Changing a nanobody against an Algoriphagus nuclear transport factor 2 family protein

The starting design is a nanobody that sits against a nuclear transport factor 2 family protein from Algoriphagus, with its CDR3 loop lying among largely hydrophobic side chains of the target's helices and strands. All structures and binding effects here come from computation, not experiment. Numbering is sequential along each chain.

Target: MSMTEKEQILICEAKFLRAMASGDLALLDSLLDSRLVFHIPSGQFMTKEMDLENFRSVPMKMHQISSEEPIISVFEGVSIVSVVVHLNAEYSGKPVQGKFRHIRIWKKSRENAWKVIGGSGIMLQ

Starting nanobody: QVQLQESGGGLVQAGGSLRLSCTYSGQTSSINWMGWFRQAPGKERETVATINRSGSIAQYADAVKGRFTISRDNAKDTVYLEMNSLKPEDTAVYYCASIIYFGGFELSGNWGQGTQVTVSS

A model of the two together, with the target as the first chain:
């Protein structure tokens, strides 16, 4: 039974959250397009290289990262995901937590692999 | 714990220059991104400039591009903001902070106490 593009994107979203939670740089690298355009809540632009460098160097310990209320729109090889993400983590021994609404844009490559090509987040608290 | 201390603020006439310094101490091995932020009376705090650990990548708010330069000296555990061609609109308390960016999340790190910059017309 073949999966719909929506079902494929739900799997990709789960992989993305798992990669962040475990610090799996290889998986993150495979899910991010090299030309990624991303804005963080402060409005600053972040590249793929910046994002991967943060995972490499930041002493973040994830206790919980989960998502809810996904809205997924599929446009023949492109998908827009709006999702509420909950983060409970520890940065250098200091607890950090937050609630965010993320939008992520996925594009299917020639190899039928989905990659994030853009996104943004806002803090919901 | 990371502690941050700003210095170099003061009163300056429009068109003038100031250099702000932010010295950080403590568990500094965990600091990767640093930023300068400002808050004018009655306004929300805004990002002025950010810089990565190596100092190779810096980003600026549009309002300060070409006038302000962020830099860091990791041997001195210090981040700088060179402010040139100052305008009365630049009047604010300036804060240094570490920035935690992680997987699409922006989380507050540690903040300094702030240093006042006043630009007179």
């Amino acid at each position: 039974m073949s999966m719909t593009e929506k079902e494929q994107i739900l799997i990709c979203e789960a992989k993305f959250l798992r990669a962040m939670a475990s610090g799996d740089l290889a998986l993150l690298d495979s899910l991010l397009d090299s030309r990624l355009v991303f804005h963080i809540p402060s409005g600053q632009f972040m590249t793929k290289e910046m994002d991967l460098e943060n995972f490499r160097s930041v002493p973040m310990k994830m206790h919980q990262i989960s998502s809810e209320e996904p809205i997924i729109s599929v446009f023949e090889g492109v998908s827009i995901v709006s999702v509420v993400v909950h983060l409970n983590a520890e940065y250098s021994g200091k607890p950090v937590q937050g609630k965010f609404r993320h939008i992520r844009i996925w594009k299917k490559s020639r190899e039928n692999a989905w990659k994030v090509i853009g996104g943004s987040g806002i803090m919901l608290q | 714990q990371v502690q941050l201390q700003e210095s170099g603020g003061g009163l300056v006439q429009a068109g003038g220059s100031l250099r702000l310094s932010c010295t950080y101490s403590g568990q500094t091995s965990s600091i990767n991104w640093m930023g300068w932020f400002r808050q004018a009376p009655g306004k929300e705090r805004e990002t002025v400039a950010t810089i990565n650990r190596s100092g190779s990548i810096a980003q600026y708010a549009d309002a300060v591009k070409g006038r302000f330069t962020i830099s860091r000296d990791n041997a001195k555990d210090t981040v700088y903001l060179e402010m040139n061609s100052l305008k009365p609109e630049d009047t604010a308390v300036y804060y240094c902070a570490s920035i935690i960016y992680f997987g699409g999340f922006e989380l507050s790190g540690n903040w300094g106490q702030g240093t006042q910059v006043t630009v007179s017309s």

In CDR3, Phe102 rests against the target's Phe55, Val58, Met60 and Met62, while Phe105 lies among target Met20, Ile65, Val85, Leu87, Phe100 and His102. Binder Tyr101 covers target Ile40 and Met46, and binder Glu106 hydrogen bonds to target Ser42. From CDR1 and CDR2, Trp33 and Gln59 hydrogen bond to the target's Asn54 and Phe45 backbone, respectively. Each step is compared with the baseline, the best design up to that point.

What does F102W do? It is expected to leave affinity about the same, so the baseline stays. The larger ring keeps the phenylalanine's partners and also reaches target Met20 and Leu87. Binder Asn32 gains a hydrogen bond to target Ser57, but the Gly103 backbone loses its bond to target Asp51, so gains and losses may cancel.

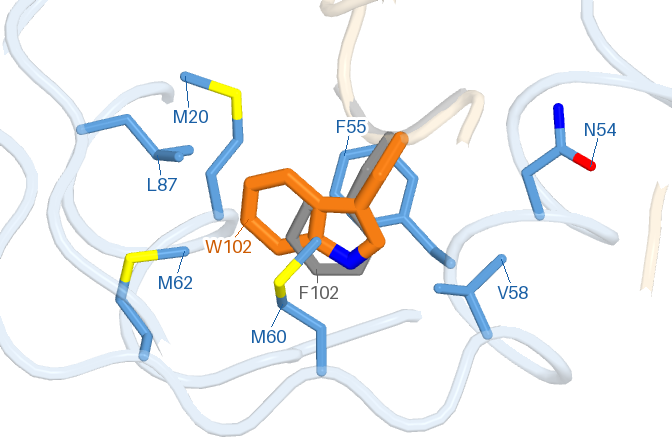
F102W with the old side chain in gray, the new one in orange and target residues, including Met20, Phe55 and Leu87, in blue. Throughout, dashed lines are the polar contacts of just the one model drawn; the discussion ignores those that don't recur across predictions.

How does T50D + F102G + F105L + L107M fare? It is expected to reduce affinity and is dropped. No reliable binding arrangement emerges, so the new contacts are unknown. Removing both phenylalanine rings plausibly leaves hydrophobic space unfilled, but the added charge near target Gln44 and the methionine near target Val96 could also contribute.

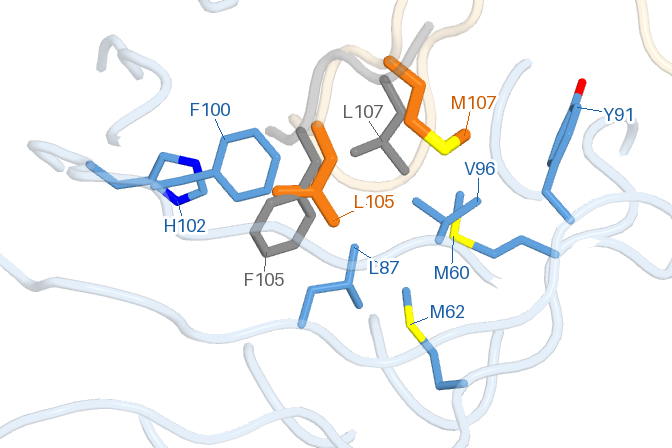
F105L and L107M among target Leu87, Val96, Phe100 and His102.

What follows from F102Y + G104S + F105L + E106P? This variant is expected to be a weaker binder, and its placement is uncertain. Proline cannot make the glutamate's side-chain hydrogen bonds at target Ser42 and restricts the loop, while leucine offers less surface than binder Phe105. Either might matter, but no single change can be blamed.

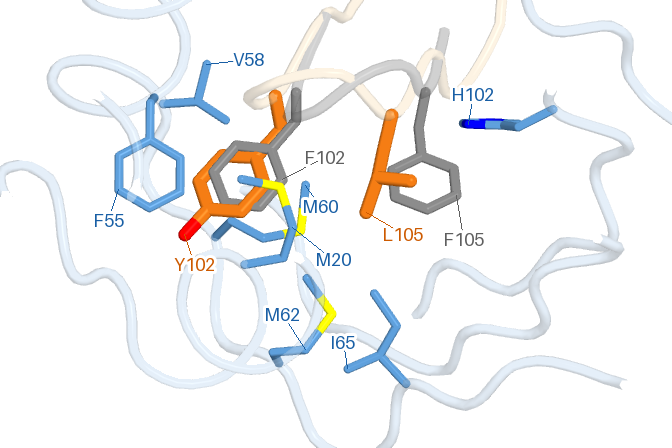
F102Y and F105L beside target Met20, Phe55, Ile65 and His102.

What about I57T + F102W + F105M? Together they are expected to enhance affinity, and they become the baseline. Binder Trp102 keeps the old ring's partners, adds target Met20 and Gly23, and hydrogen bonds to the Met20 backbone. Binder Met105 gives up target Met20 and Ile65 but retains Val85, Leu87, Phe100 and His102. In CDR2, Thr57 only grazes target Met50. Since tryptophan alone makes little difference, a flexible methionine may help accommodate it, though the threonine's share is unknown.

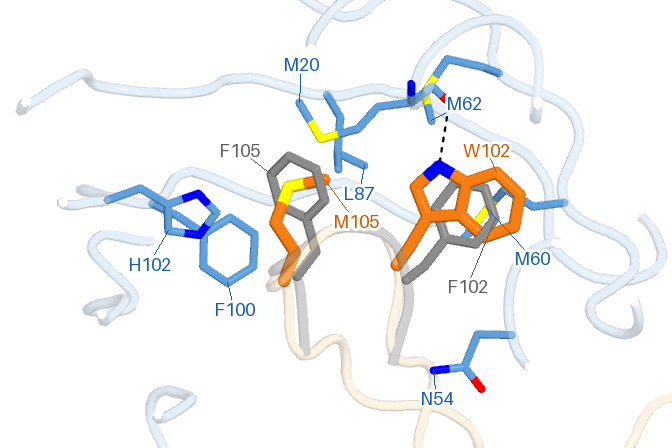
F102W and F105M with target Met20, Met60, Leu87 and Phe100.

Does N110H, late in CDR3, alter binding? Predicted affinity is essentially unchanged, and asparagine stays. It only brushes target Lys94, whereas histidine lies against both Lys94 and Tyr91. Extra contact at this edge of the interface apparently adds little.

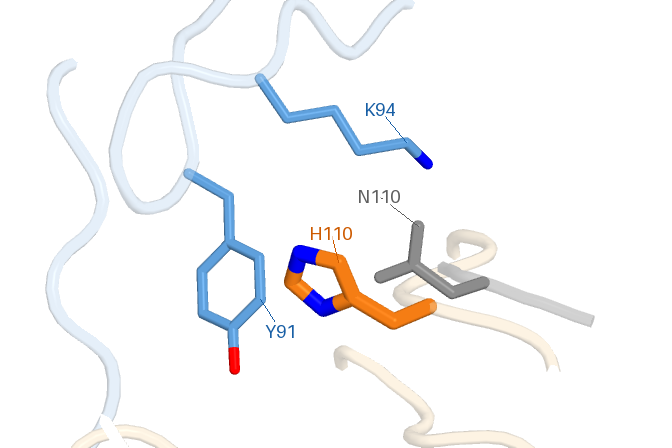
N110H next to target Tyr91 and Lys94.

What happens with E106V? It is expected to reduce affinity sharply. Binder Glu106 rests on target Pro41 and hydrogen bonds to both the side chain and backbone of target Ser42. Valine's side chain can do no such bonding, which may matter in this baseline, but the variant has no dependable modelled position to confirm it.

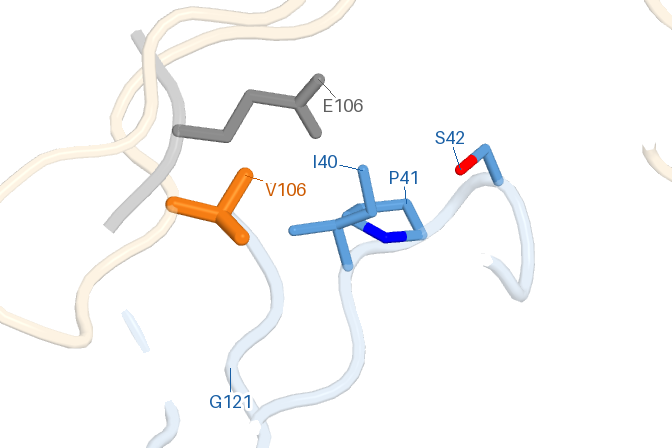
E106V near target Ile40, Pro41 and Ser42.

And E106L, at the same position? This is expected to be a much weaker binder too, again with no trustworthy placement. Leucine is longer than valine and branches farther from the backbone, so their shared outcome suggests that this baseline misses the glutamate's polar group.

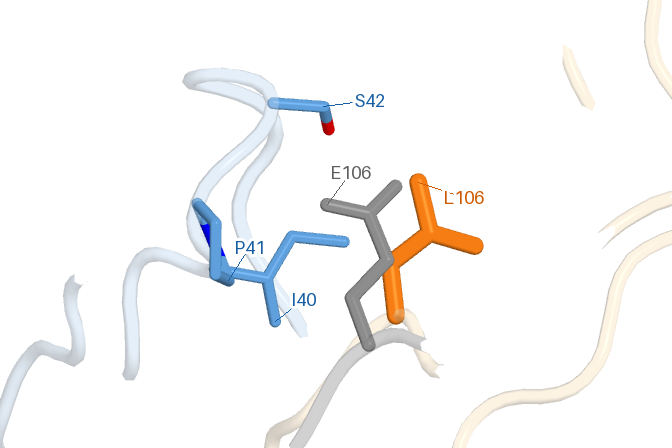
E106L beside target Ile40, Pro41 and Ser42.

How does Y101L compare? Affinity is expected to hold level, and the change is not kept. Leucine covers target Ile40 and Met46 as tyrosine does, suggesting that this patch needs hydrophobic surface more than a ring. Binder Trp102 loses its hydrogen bond to target Met20 and its contact with Gly23, with no evident net cost.

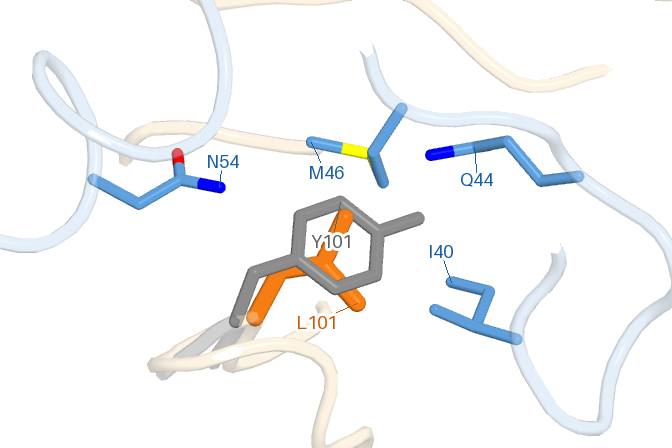
Y101L with target Ile40, Gln44, Met46 and Asn54.

What comes of S30G + I100V + Y101F + E106L? The set is expected to reduce affinity greatly, and its geometry is unresolved. It removes the binder's Ser30 hydroxyl, which bonds to target Ser92, and trims side chains facing target Tyr91 and Ile40. E106L alone is similarly damaging on this baseline, so the step says little about the other changes.

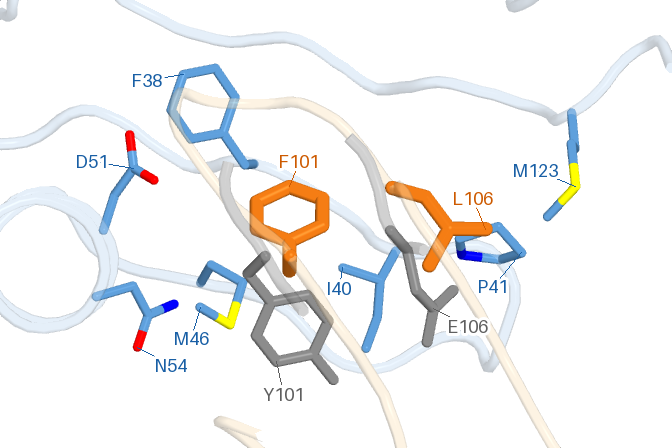
Y101F and E106L near target Ile40, Pro41, Met46 and Met123.

Where does S30Q + I100L + G104N + L107D lead? The result is expected to be a far weaker binder, with no clear way of sitting on the target. Binder Leu107 lies against target Leu87 and Phe100, where burying a charged aspartate would probably be costly. Asparagine might also crowd the loop at binder position 104, but these effects cannot be separated.

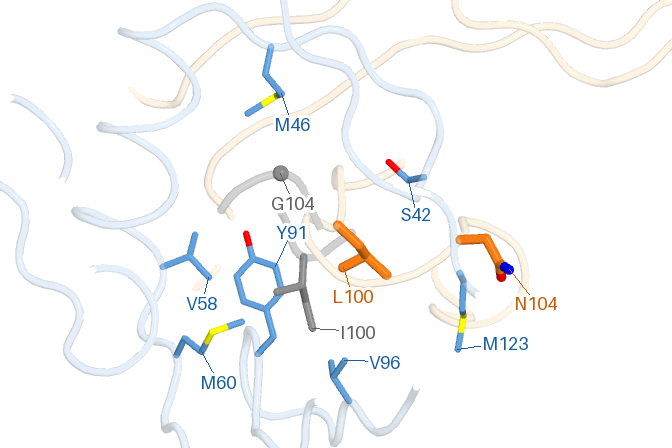
I100L and G104N with target Met46, Val58, Met60 and Tyr91.

What is the effect of M105W? It is expected to reduce affinity, so methionine remains. Binder Met105 fits against target Val85, Leu87, Phe100 and His102, while the tryptophan variant cannot be placed reliably. With binder Trp102 already nearby, another rigid double ring may be too bulky.

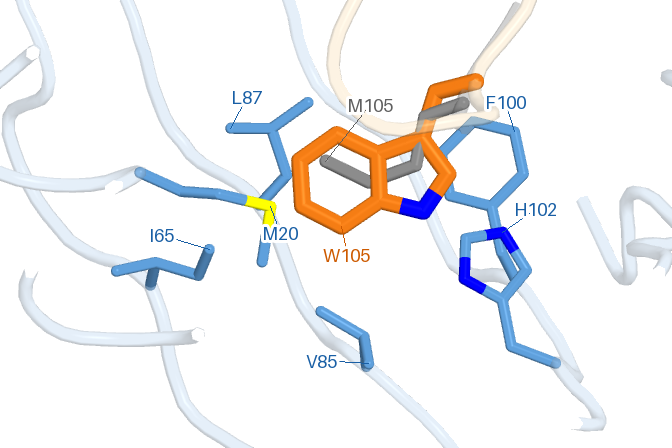
M105W among target Val85, Leu87, Phe100 and His102.

What does G104S do by itself? It is expected to enhance affinity and is carried forward. Glycine's backbone hydrogen bond to target His102 gives way to serine contacts with target Phe38 and Asp51, the latter through both backbone and side-chain hydrogen bonds. A small hydroxyl is a natural partner for a carboxylate, though wider shifts may also help: binder Thr47 and Thr50 gain bonds to target Ser42 and Gln44, respectively. Meanwhile, binder Glu106 lets go of target Pro41 and the Ser42 backbone.

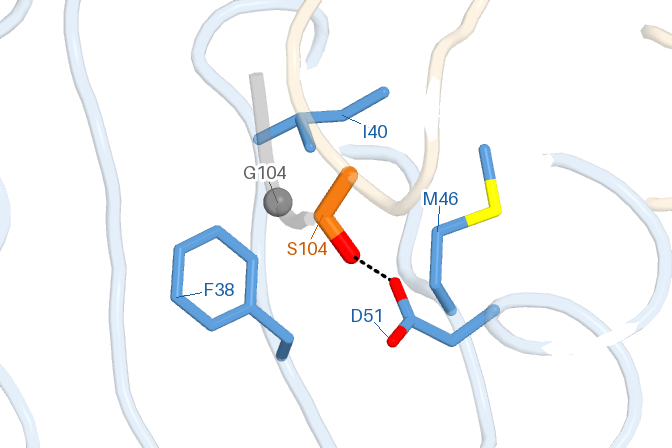
G104S beside target Phe38, Ile40, Met46 and Asp51.

How does Y101I turn out? It is expected to bind about as well as the baseline, which keeps tyrosine. Isoleucine meets the same target residues, Ile40, Met46 and Asn54, amid small gains and losses elsewhere. As with leucine, an aliphatic side chain seems sufficient here.

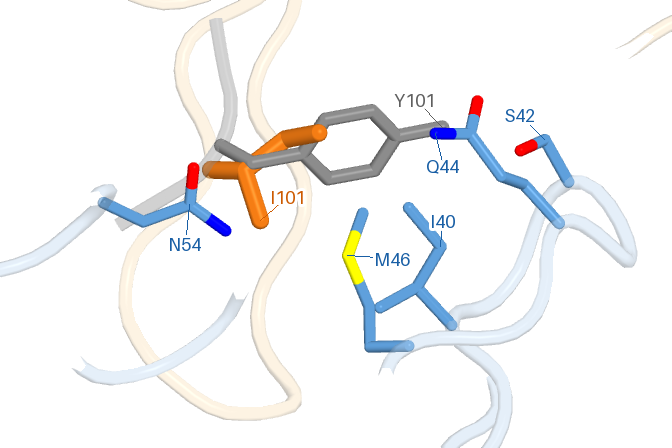
Y101I with target Ile40, Met46 and Asn54.

What about I100V alone? It is expected to enhance affinity greatly and joins the baseline. Valine, shorter by one carbon, stays on target Val58 but leaves Tyr91. Binder Tyr101 now reaches target Gln44 and binder Trp102 reaches target Leu87, while the Ser104 side chain loses its bond to target Asp51. The smaller residue may let the loop settle differently, though the contacts do not explain so large a gain.

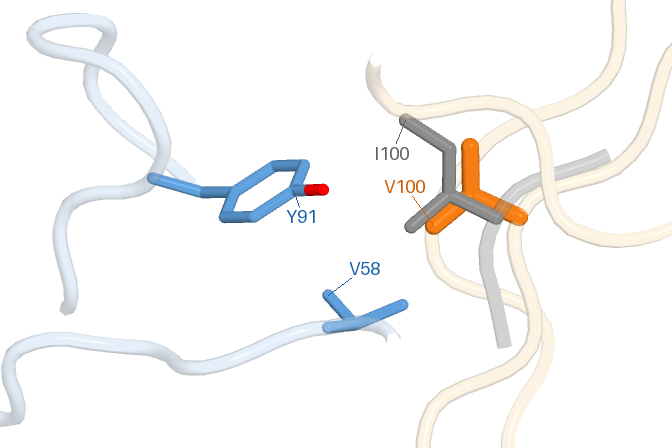
I100V next to target Val58 and Tyr91.

What does E106L do on this baseline? It is again expected to reduce affinity steeply, and no credible complex emerges. By now binder Glu106 only skims target Phe100 and Met123, so lost hydrogen bonds to target Ser42 cannot be the general explanation. Its direct contacts do not account for the drop.

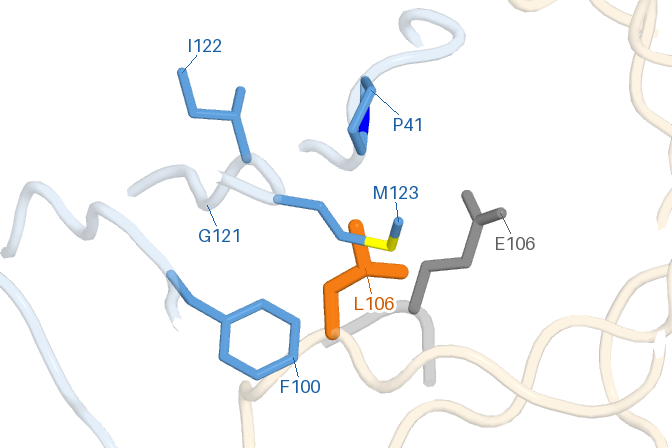
E106L near target Pro41, Phe100 and Met123.

How does S108D fare? The variant is expected to be a much weaker binder and is set aside. Neither serine nor aspartate has lasting contact with the target, yet binder Tyr101 loses its packing and hydrogen bond with target Gln44. The new charge may act indirectly, by altering the shape of CDR3.

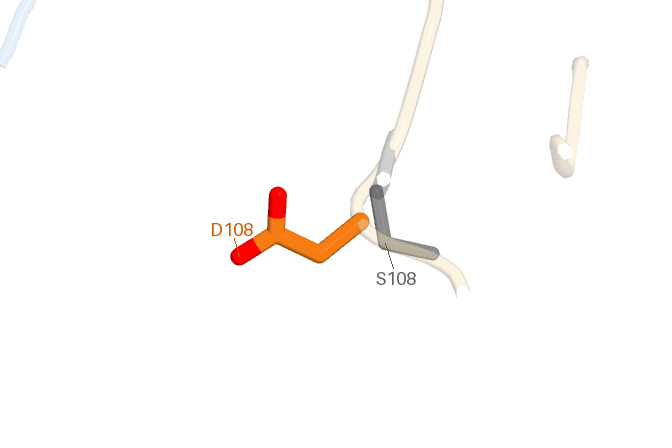
S108D, with no target residue close enough to be drawn.

What results from S30G + I99M + E106L + G109Q? This combination is expected to be a stronger binder and becomes the baseline. Binder Gly30 has only a light touch on target Tyr91, where serine packs more closely, and neighboring Ser29 gains a hydrogen bond to target Ser92. Like the residues they replace, Met99 merely grazes target Gln44, Leu106 skims target Phe100 and Met123, and Gln109 makes no stable contact. These contacts explain little. The accompanying changes apparently make Leu106 acceptable, perhaps by reshaping the loop, but none can be credited alone.

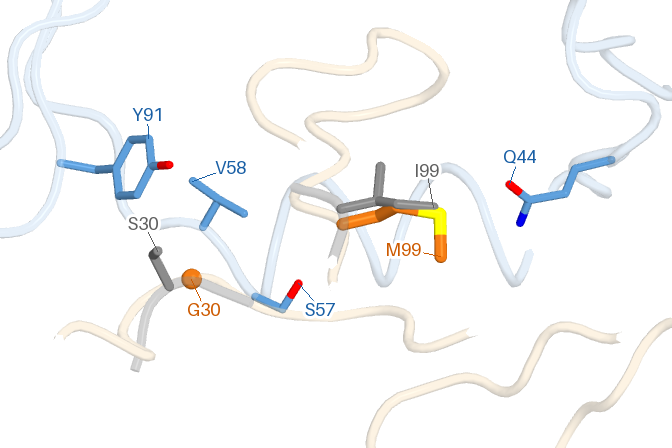
S30G and I99M with target Gln44, Ser57, Val58 and Tyr91.

What does G103Y + S104N + L107M bring? It is expected to reduce affinity substantially and is not kept. Binder Tyr103 retains the backbone bond to target Asn54 and adds packing against target Phe16, Met20, Leu28 and Asp51, while Met107 adds target Leu87 and Phe100. However, binder Asn104 lacks serine's backbone bond to target Asp51, and Tyr101 disengages from target Gln44. Lost polar contacts or loop strain may outweigh the added surface.

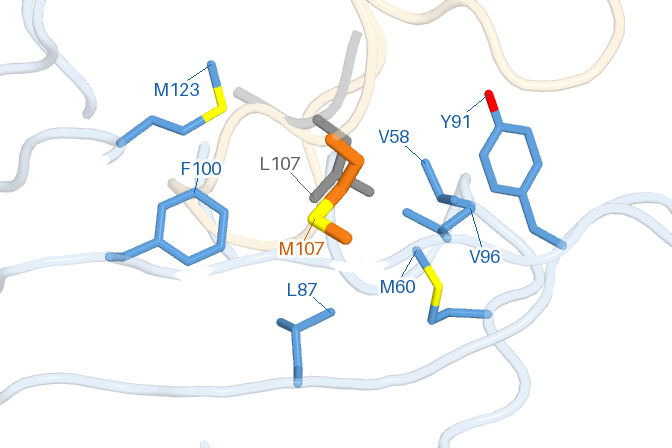
L107M among target Met60, Leu87, Val96 and Phe100.

The best design overall carries S30G + I57T + I99M + I100V + F102W + G104S + F105M + E106L + G109Q. It is expected to be a far stronger binder than the starting nanobody, and its interface is modelled with confidence.

Final nanobody: QVQLQESGGGLVQAGGSLRLSCTYSGQTSGINWMGWFRQAPGKERETVATINRSGSTAQYADAVKGRFTISRDNAKDTVYLEMNSLKPEDTAVYYCASMVYWGSMLLSQNWGQGTQVTVSS

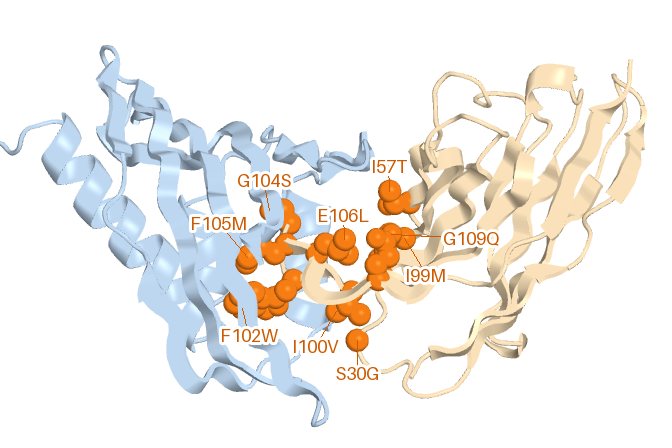
The whole final complex, with the target in pale blue, the binder in pale orange and side chains that differ from the start as orange spheres.

Against this target, the predictions favor a CDR3 that combines hydrophobic packing with small residues whose backbones can hydrogen bond. Binder Trp102 spans target Met20, Phe55, Val58, Met60, Met62, Ile65 and Leu87, and is favored in a set that includes flexible Met105 against target Phe100 and His102. Binder position 100 prefers compact valine on target Val58, while position 101 accepts tyrosine, leucine or isoleucine over target Ile40 and Met46. Binder Gly103 and Ser104 bond to target Asn54 and Asp51, and Leu107 covers target Met60 and Val96. Around this core, binder Ser29, Asn32, Trp33, Thr47 and Gln59 supply further hydrogen bonds.

The predictions disfavor tryptophan at binder position 105 and aspartate at 108, along with the tested combinations that strip the ring from 102, put tyrosine at 103 or asparagine at 104, or add charge at 107. They also disfavor swapping Glu106 alone for valine or leucine, although leucine is accepted with suitable accompanying changes. More contact does not reliably improve predicted affinity, so each side chain is best judged by how it fits with the rest of the loop.